# Recognizing a charged and nonpolar loop on a bacterial enzyme

The site posed a problem of mixed chemistry. One short loop placed a lysine, two aspartates and a histidine between a valine and a methionine-proline pair, with further charged side chains nearby. An antibody covering such a surface has to bury its nonpolar parts while compensating the polar groups for the water they lose.

The target was a bacterial enzyme of the catechol 2,3-dioxygenase-like lactoylglutathione lyase family: MLGNLDARPTLGVRDLAAARAFYEGKLGLSVKDDHMPGTVVYKAGQGELFVYESRFAGTNQATAASWNAGAELGAIVAGLRAKGVAFEHYELPGMRLEGDIHVGEGMRIAWFKDPDGNILALGAGG

The starting binder was an antibody Fv: VH: QVQLQQSGADLVRPGASVKLSCTASGFTFTSYFIHWVKQRPEQGLEWIGRIYPRDGDTKYAPKFQDKATLTADTSSNTAYLQLSSLTSEDTAVYYCGRMDKTGSWGQGTTLTVSS VL: DIVMTQSQKLMSTSVGDRVSITCKASQIVFNLLAWYQQKPGQSPKPLIYLISLRATGVPDRFTGSGSGTDFTLTINNVQSDDLADYFCLQGFQWPRTFGAGTKLELK

A model of the two together, with the target as the first chain:
């Protein structure tokens, strides 16, 4: 039943103003809509990213959303680093770090966090 | 000190058009949706539509699709609600606002449509 | 359009009382439900958003609850300053729609 419906990644944040500074100011996302107080909807390619205020923000340790950056991965990582985004460095089997990018197994992946600790990823390859 | 200052009360004849204004200060005008709401004592609150000033994107409630036109002027930080083909049903108080947790709404503009 | 029904149009109360104002949506609105307060001669102000989060400056005695289609605004220890009209609003579907309102007055 759900296979014909668009899925919308949904993120909890503690403070919408801080989240907007990060997602709009650093990540460059464009606002698409608001549903009500405490919410914002961003354009994300052909889809949407829904962000709302929640007291449970930052309690998940899994990747919350990812972007396929393709050939632009290196340039995007450099640009985000220049805006003050700190990239996570993980020890992963079969992968090595080249700067902020984990490389191996035919993949290139960078991870970073939003202000509340939501884990976000940029990938290429596969 | 987020503020939305609305234009003053207006008395207009049926069939005319009117343009109500809503001037913003104390926040980045291009970063927030401006919503418009109609209030009549016996009909309650009705959402008219909203505009995003950065790109002029609008949405309207279906009943206002052919009645209302929302625009924004980023050089003057002013949002506008234009109402056309006025009838007595358009007599109401009109609010502009940000529909966020800070409660930043204008003071309202009373429109009276009378022959 | 989603219809928001507030079956209580007028409620009489006394200072210090606990009051519950109800709102029913004609379909599921998930957590996209807010409450607005409007005092005489003033514009509406947000009171509660996302069912249970208090807007800026709203005291703890205002609480929101509910799920799905049935929602409640509870005012504990009612004060004279709380005498106002209260509206629910759904933000799930366009157009946004308000309940018809519940007026809270002193006995």
């Amino acid at each position: 039943m759900l296979g014909n419906l668009d899925a919308r990644p949904t993120l909890g944040v503690r403070d919408l103003a801080a989240a907007r500074a990060f997602y709009e100011g650093k990540l460059g996302l464009s606002v698409k809509d608001d549903h009500m107080p405490g919410t914002v909807v961003y354009k994300a390619g052909q889809g949407e990213l829904f962000v709302y205020e929640s007291r449970f923000a930052g309690t998940n340790q899994a990747t919350a959303a990812s972007w396929n950056a393709g050939a632009e991965l290196g340039a995007i990582v450099a640009g985000l680093r220049a805006k003050g985004v700190a990239f996570e460095h993980y020890e992963l089997p079969g992968m090595r770090l080249e700067g902020d990018i984990h490389v191996g197994e035919g993949m290139r992946i960078a991870w970073f966090k939003d202000p509340d600790g939501n884990i976000l990823a940029l990938g290429a390859g596969g | 000190q987020v503020q939305l200052q609305q234009s003053g009360a207006d008395l207009v004849r049926p069939g005319a058009s009117v343009k109500l204004s809503c001037t913003a200060s104390g926040f980045t005008f291009t970063s927030y949706f401006i919503h418009w709401v109609k209030q009549r004592p016996e009909q309650g609150l009705e959402w008219i539509g909203r505009i995003y000033p950065r790109d002029g994107d609008t949405k309207y409630a279906p009943k206002f699709q052919d009645k209302a036109t929302l625009t924004a002027d980023t050089s003057s930080n002013t949002a506008y609600l234009q109402l056309s083909s006025l009838t007595s049903e358009d007599t109401a108080v009109y609010y502009c606002g940000r529909m966020d947790k800070t409660g930043s709404w204008g003071q309202g503009t009373t429109l009276t449509v009378s022959s | 359009d989603i219809v928001m029904t507030q079956s209580q149009k007028l409620m009489s109360t006394s200072v210090g009382d606990r009051v519950s104002i109800t709102c029913k949506a004609s379909q599921i609105v998930f957590n996209l439900l807010a409450w607005y307060q409007q005092k005489p001669g003033q514009s509406p102000k947000p009171l509660i958003y996302l069912i249970s989060l208090r807007a800026t400056g709203v005291p703890d005695r205002f609480t929101g609850s509910g799920s799905g289609t049935d929602f409640t605004l509870t005012i504990n220890n009612v004060q004279s300053d709380d005498l106002a009209d209260y509206f629910c609003l759904q933000g799930f579907q366009w157009p946004r729609t308000f309940g018809a309102g519940t007026k809270l007055e002193l006995k």

Nothing was measured: all structures and outcomes were computed predictions. Residues were numbered sequentially along each chain, not by an antibody convention. Each mutant was made from, and compared with, the best design so far, called the incumbent.

## Light-chain L50P, F92V and R96Y

Light-chain L50 lay against target M36, G38, T39 and Y52, and light-chain F92 grazed target H35. Light-chain R96 hydrogen-bonded to the backbone of target D34 and H35 and to the histidine's side chain. With proline, valine and tyrosine in their respective places, the binder was predicted to fall far short of the incumbent.

No reliable complex emerged. Proline may have distorted its loop, and tyrosine could hardly have reproduced arginine's hydrogen bonds, but the effects were inseparable.

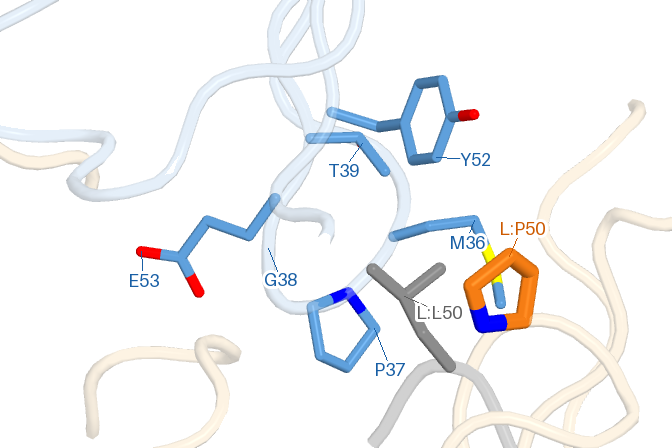
Light-chain L50P beside target M36 to T39, Y52 and E53, with the old side chain gray, the new one orange and target residues blue. Only one of the repeated predictions is pictured each time, with dashes for its possible hydrogen bonds; the text goes by what most predictions agree on, which may be fewer bonds.

## Light-chain Y49E, L50I and F92D

This mutant introduced acids at light-chain 49 and 92 and isoleucine at 50. Light-chain Y49, a framework residue, had covered target P37, G38 and E53 and hydrogen-bonded to the glutamate. The computed verdict on the three was much weaker binding.

The binding mode was unresolved. Repulsion between the new acids and an already acidic site was plausible, although no substitution could be blamed individually.

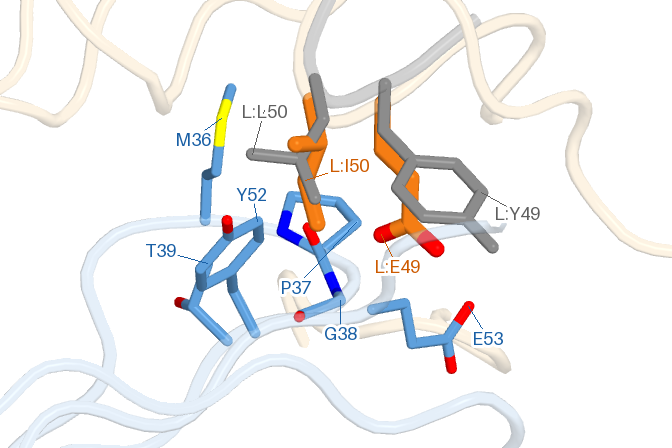
Light-chain L50I and Y49E, superimposed on the earlier pose, near target M36 to T39, Y52 and E53.

## Heavy-chain Y32W

Heavy-chain Y32, in CDR-H1, only brushed target R20. After its replacement by tryptophan, the binder was predicted to hold the target more tightly, and this mutant became the incumbent.

Tryptophan also made only marginal contact with the arginine. The gains lay elsewhere: heavy-chain M99 met target M36 and P37, and light-chain A34 met target M36. The larger ring may have adjusted how the Fv sat, but its own contacts did not explain the result.

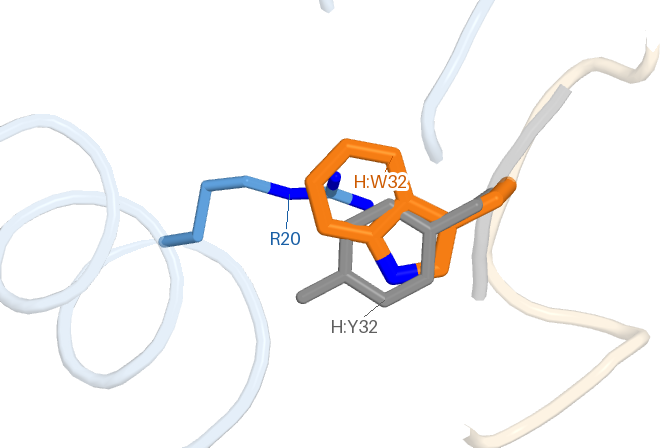
Heavy-chain Y32W beside target R20.

## Heavy-chain S31W and R50K, light-chain A34W

Heavy-chain S31 made a backbone hydrogen bond to target R20, heavy-chain R50 formed a salt bridge with target D33, and light-chain A34 touched target M36. With two tryptophans and a lysine installed, the modelled binder badly underperformed the incumbent.

It could not be placed with confidence. Lysine preserved the charge, though not arginine's reach, and either tryptophan might have crowded a space formerly occupied by a small residue.

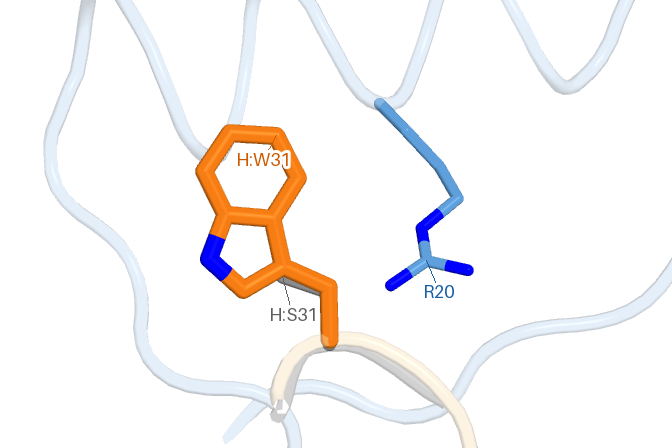
Heavy-chain S31W, overlaid on the earlier pose, beside target R20.

## Heavy-chain Y52F and K101A, light-chain F30L

These substitutions removed the hydroxyl of heavy-chain Y52, which rested on target V31, and truncated heavy-chain K101, which paired with target E53. Light-chain F30, changed to leucine, had no consistent contact. The prediction for the set was far worse binding.

No dependable structure resulted. Loss of the salt bridge was a reasonable suspect, but it was not tested alone.

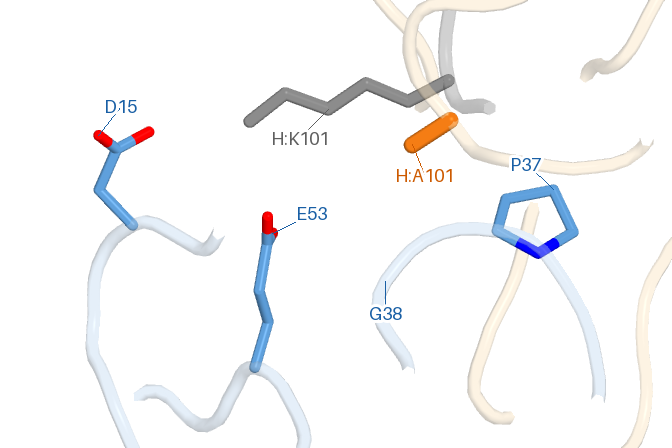
Heavy-chain K101A, mapped onto the earlier pose, with target D15, P37, G38 and E53.

## Light-chain L33F

Light-chain L33, in CDR-L1, scarcely reached target M36. After the change to phenylalanine, the predicted grip was about as tight as the incumbent's, and the substitution was not kept.

The contact remained marginal, suggesting that the extra bulk added little to the interface.

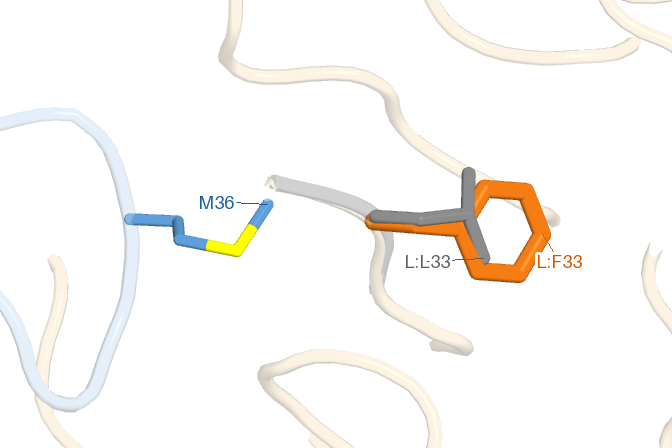
Light-chain L33F near target M36.

## Heavy-chain F33R

Heavy-chain F33 stretched along target V31, K32, D33 and D34. With arginine in its place, the binder was expected to bind far more weakly than the incumbent.

No convincing arrangement was found. Two nearby aspartates might seem to invite a cation, but heavy-chain R50 and H35 already engaged them. Arginine probably sacrificed nonpolar packing while crowding positive charge near heavy-chain R50 and target K32.

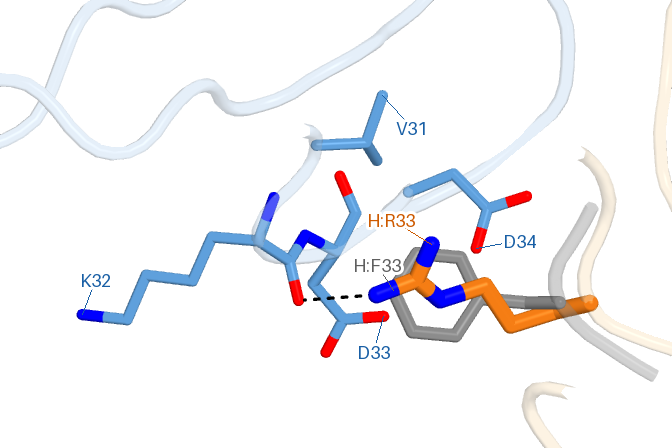
Heavy-chain F33R beside target V31 to D34.

## Light-chain L53F

Light-chain L53, in CDR-L2, leaned on target E53. The computed call on phenylalanine was no real difference, so leucine stayed.

The ring reached target E53, S54 and R55, and light-chain S52 gained hydrogen bonds to target R55, while light-chain L50 lost touch with target Y52. The changes may have cancelled, or the added contacts may have been too exposed to matter.

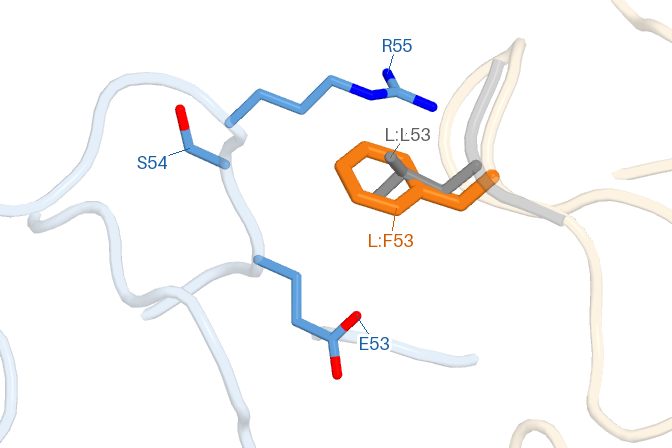
Light-chain L53F with target E53, S54 and R55.

## Heavy-chain S31Q

Heavy-chain S31 bonded to target R20 through its backbone. After substitution by glutamine, the modelled binder held on about as firmly as the incumbent, which was retained.

The hydrogen bond persisted, as was reasonable for an interaction that did not use the side chain.

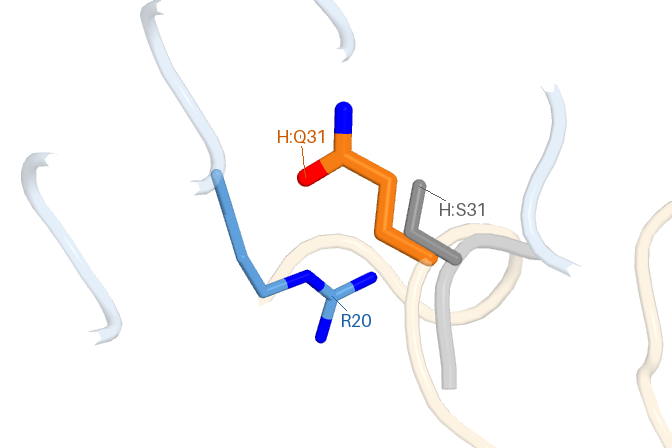
Heavy-chain S31Q beside target R20.

## Light-chain Y49H

Light-chain Y49 offered a ring to target P37 and G38 and a hydrogen bond to target E53. With histidine there, predicted binding fell far below the incumbent's.

The complex was too uncertain to interpret. The shorter, more polar histidine probably could not both cover the proline-glycine segment and reach the carboxylate.

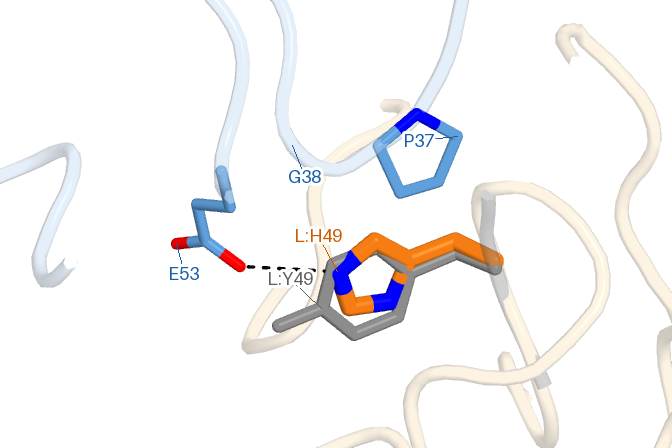
Light-chain Y49H with target P37, G38 and E53.

## Light-chain L50F, W94H and R96H

Phenylalanine replaced light-chain L50, which contacted target M36, G38, T39, Y52 and E53. Histidines replaced light-chain W94, which lay against target D33, and light-chain R96, which bonded to target D34 and H35. The computed judgment was a large loss of binding.

No trustworthy pose remained. Crowding in CDR-L2 or lost packing and hydrogen bonds in CDR-L3 could each have contributed.

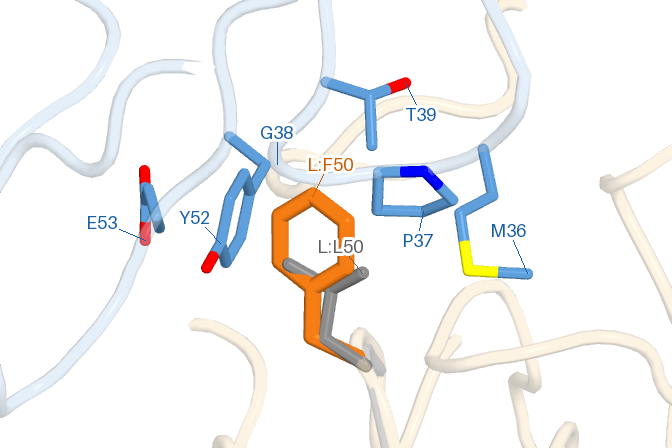
Light-chain L50F, superimposed on the earlier pose, near target M36 to T39, Y52 and E53.

## Light-chain S52I

Light-chain S52 had no lasting contact with the target. After isoleucine was introduced, the expected hold was essentially unchanged, and the incumbent stood.

Isoleucine grazed target R55, while light-chain R96 lost its packing against target H35. The position seemed too peripheral to reward added nonpolar surface.

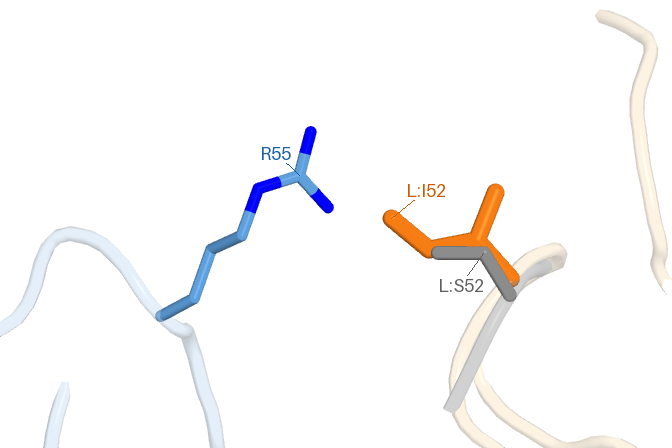
Light-chain S52I near target R55.

## Light-chain G91L

Light-chain G91, in CDR-L3, made a backbone hydrogen bond to target H35. With leucine in place, the binder was predicted to trail the incumbent by a wide margin.

Its position on the target became uncertain. Even a backbone contact can depend on residue identity: leucine may have obstructed the histidine's approach or disfavored a conformation accessible to glycine.

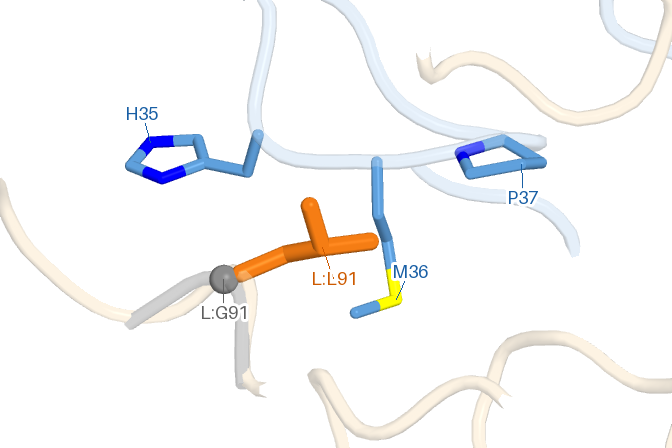
Light-chain G91L, overlaid on the earlier pose, with target H35, M36 and P37.

## Heavy-chain F33L and M99Y, light-chain L33F

Leucine replaced heavy-chain F33 along target V31 to D34, and tyrosine replaced heavy-chain M99 over target M36 and P37. Light-chain L33, at the fringe of target M36, became phenylalanine. The predicted call was better binding, and all three passed into the new incumbent.

Heavy-chain L33 touched only target D33 and D34, whereas heavy-chain Y99 spanned target D34 to P37. Heavy-chain W32 settled against target R20, and light-chain R96 lost its bond to the backbone of target H35. Light-chain F33 remained marginal and had been neutral alone, which pointed toward the heavy-chain pair. The smaller leucine may have complemented a broad ring covering the loop's center, but their contributions were not separated.

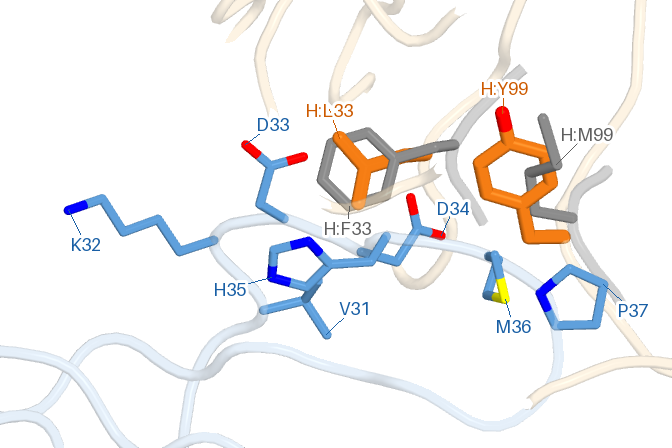
Heavy-chain F33L and M99Y along target V31 to P37.

## Heavy-chain Y52L

Heavy-chain Y52, in CDR-H2, rested on target V31. After the change to leucine, the binder was computed to grip more tightly than the incumbent, and replaced it.

Leucine contacted both target V31 and K32. Heavy-chain R54 gained a hydrogen bond to the valine's backbone, although light-chain R96 lost packing against target H35. A compact aliphatic side chain probably suited the valine and the lysine's hydrocarbon stem, letting CDR-H2 approach more closely.

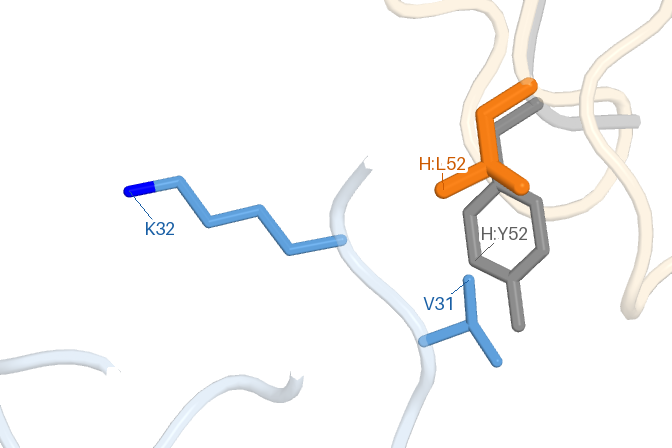
Heavy-chain Y52L beside target V31 and K32.

## Heavy-chain Y99F

Heavy-chain Y99, in CDR-H3, covered target D34 to P37. With phenylalanine there, the binder appeared in the prediction to match the incumbent, and tyrosine was kept.

The ring covered the same residues, suggesting that it mattered more than the hydroxyl. Hydrogen bonds from heavy-chain R54 to target V31 and from light-chain R96 to target H35 disappeared without evident cost.

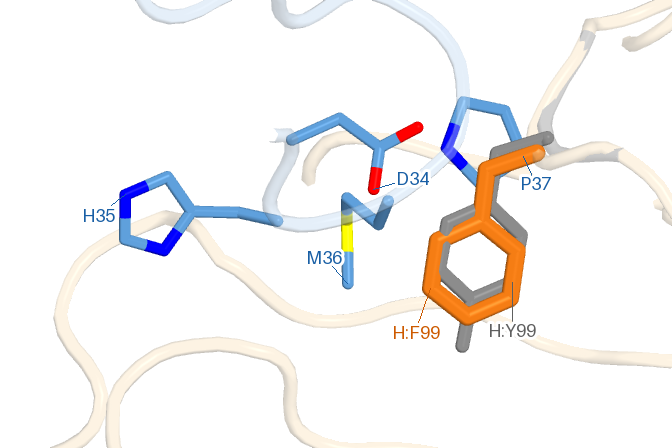
Heavy-chain Y99F with target D34 to P37.

## Heavy-chain H35S, light-chain F33A and L89A

Serine replaced heavy-chain H35, a hydrogen-bond partner of target D34. Alanines replaced light-chain F33 and L89, both only just in reach of target M36. The computed verdict was far poorer binding, and the incumbent remained.

No well-defined complex was obtained. The truncations may have left the aspartate unsatisfied or opened cavities beneath the binding loops.

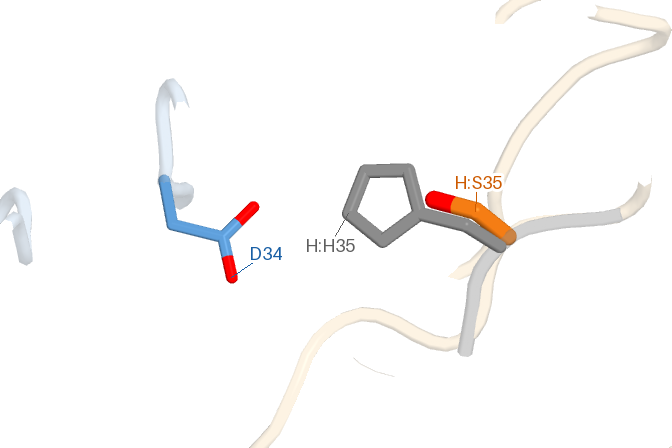
Heavy-chain H35S, mapped onto the earlier pose, beside target D34.

## Heavy-chain Y32W, F33L, Y52L and M99Y with light-chain L33F

The best design carried these five substitutions. Its interface was modelled with confidence, and it was predicted to bind far better than the starting Fv.

Its sequence was: VH: QVQLQQSGADLVRPGASVKLSCTASGFTFTSWLIHWVKQRPEQGLEWIGRILPRDGDTKYAPKFQDKATLTADTSSNTAYLQLSSLTSEDTAVYYCGRYDKTGSWGQGTTLTVSS VL: DIVMTQSQKLMSTSVGDRVSITCKASQIVFNLFAWYQQKPGQSPKPLIYLISLRATGVPDRFTGSGSGTDFTLTINNVQSDDLADYFCLQGFQWPRTFGAGTKLELK

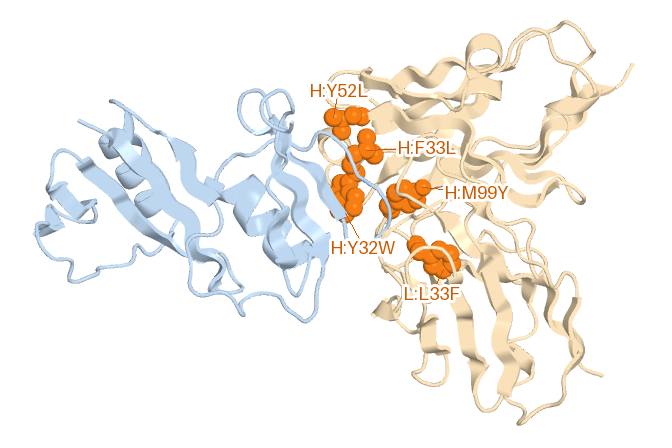
The final complex, with the target pale blue, the binder pale orange and side chains that differ from the start as orange spheres.

The predictions favored nonpolar cover along the target loop from V31 to G38. That meant leucine at heavy-chain 52, leucine at heavy-chain 33 together with tyrosine or phenylalanine at heavy-chain 99, and the original tyrosine at light-chain 49. Tryptophan was preferred at heavy-chain 32, beside target R20, and glycine at light-chain 91, beside target H35.

The favored design also gave the target's polar groups partners. Heavy-chain R50 met target D33, heavy-chain H35 met target D34, heavy-chain K101 met target D15 and E53, and heavy-chain D55 met target K43. Light-chain R96 bonded to target D34 and H35, while light-chain A34 and L50 flanked target M36. None of these binder residues was varied alone, so their individual importance remained an inference.

Single changes at heavy-chain 31 and light-chain 33, 52 and 53 offered no predicted advantage. The predictions argued most directly against arginine at heavy-chain 33, histidine at light-chain 49 and a bulky residue at light-chain 91, and more tentatively against adding acids or removing the partners of the target's carboxylates.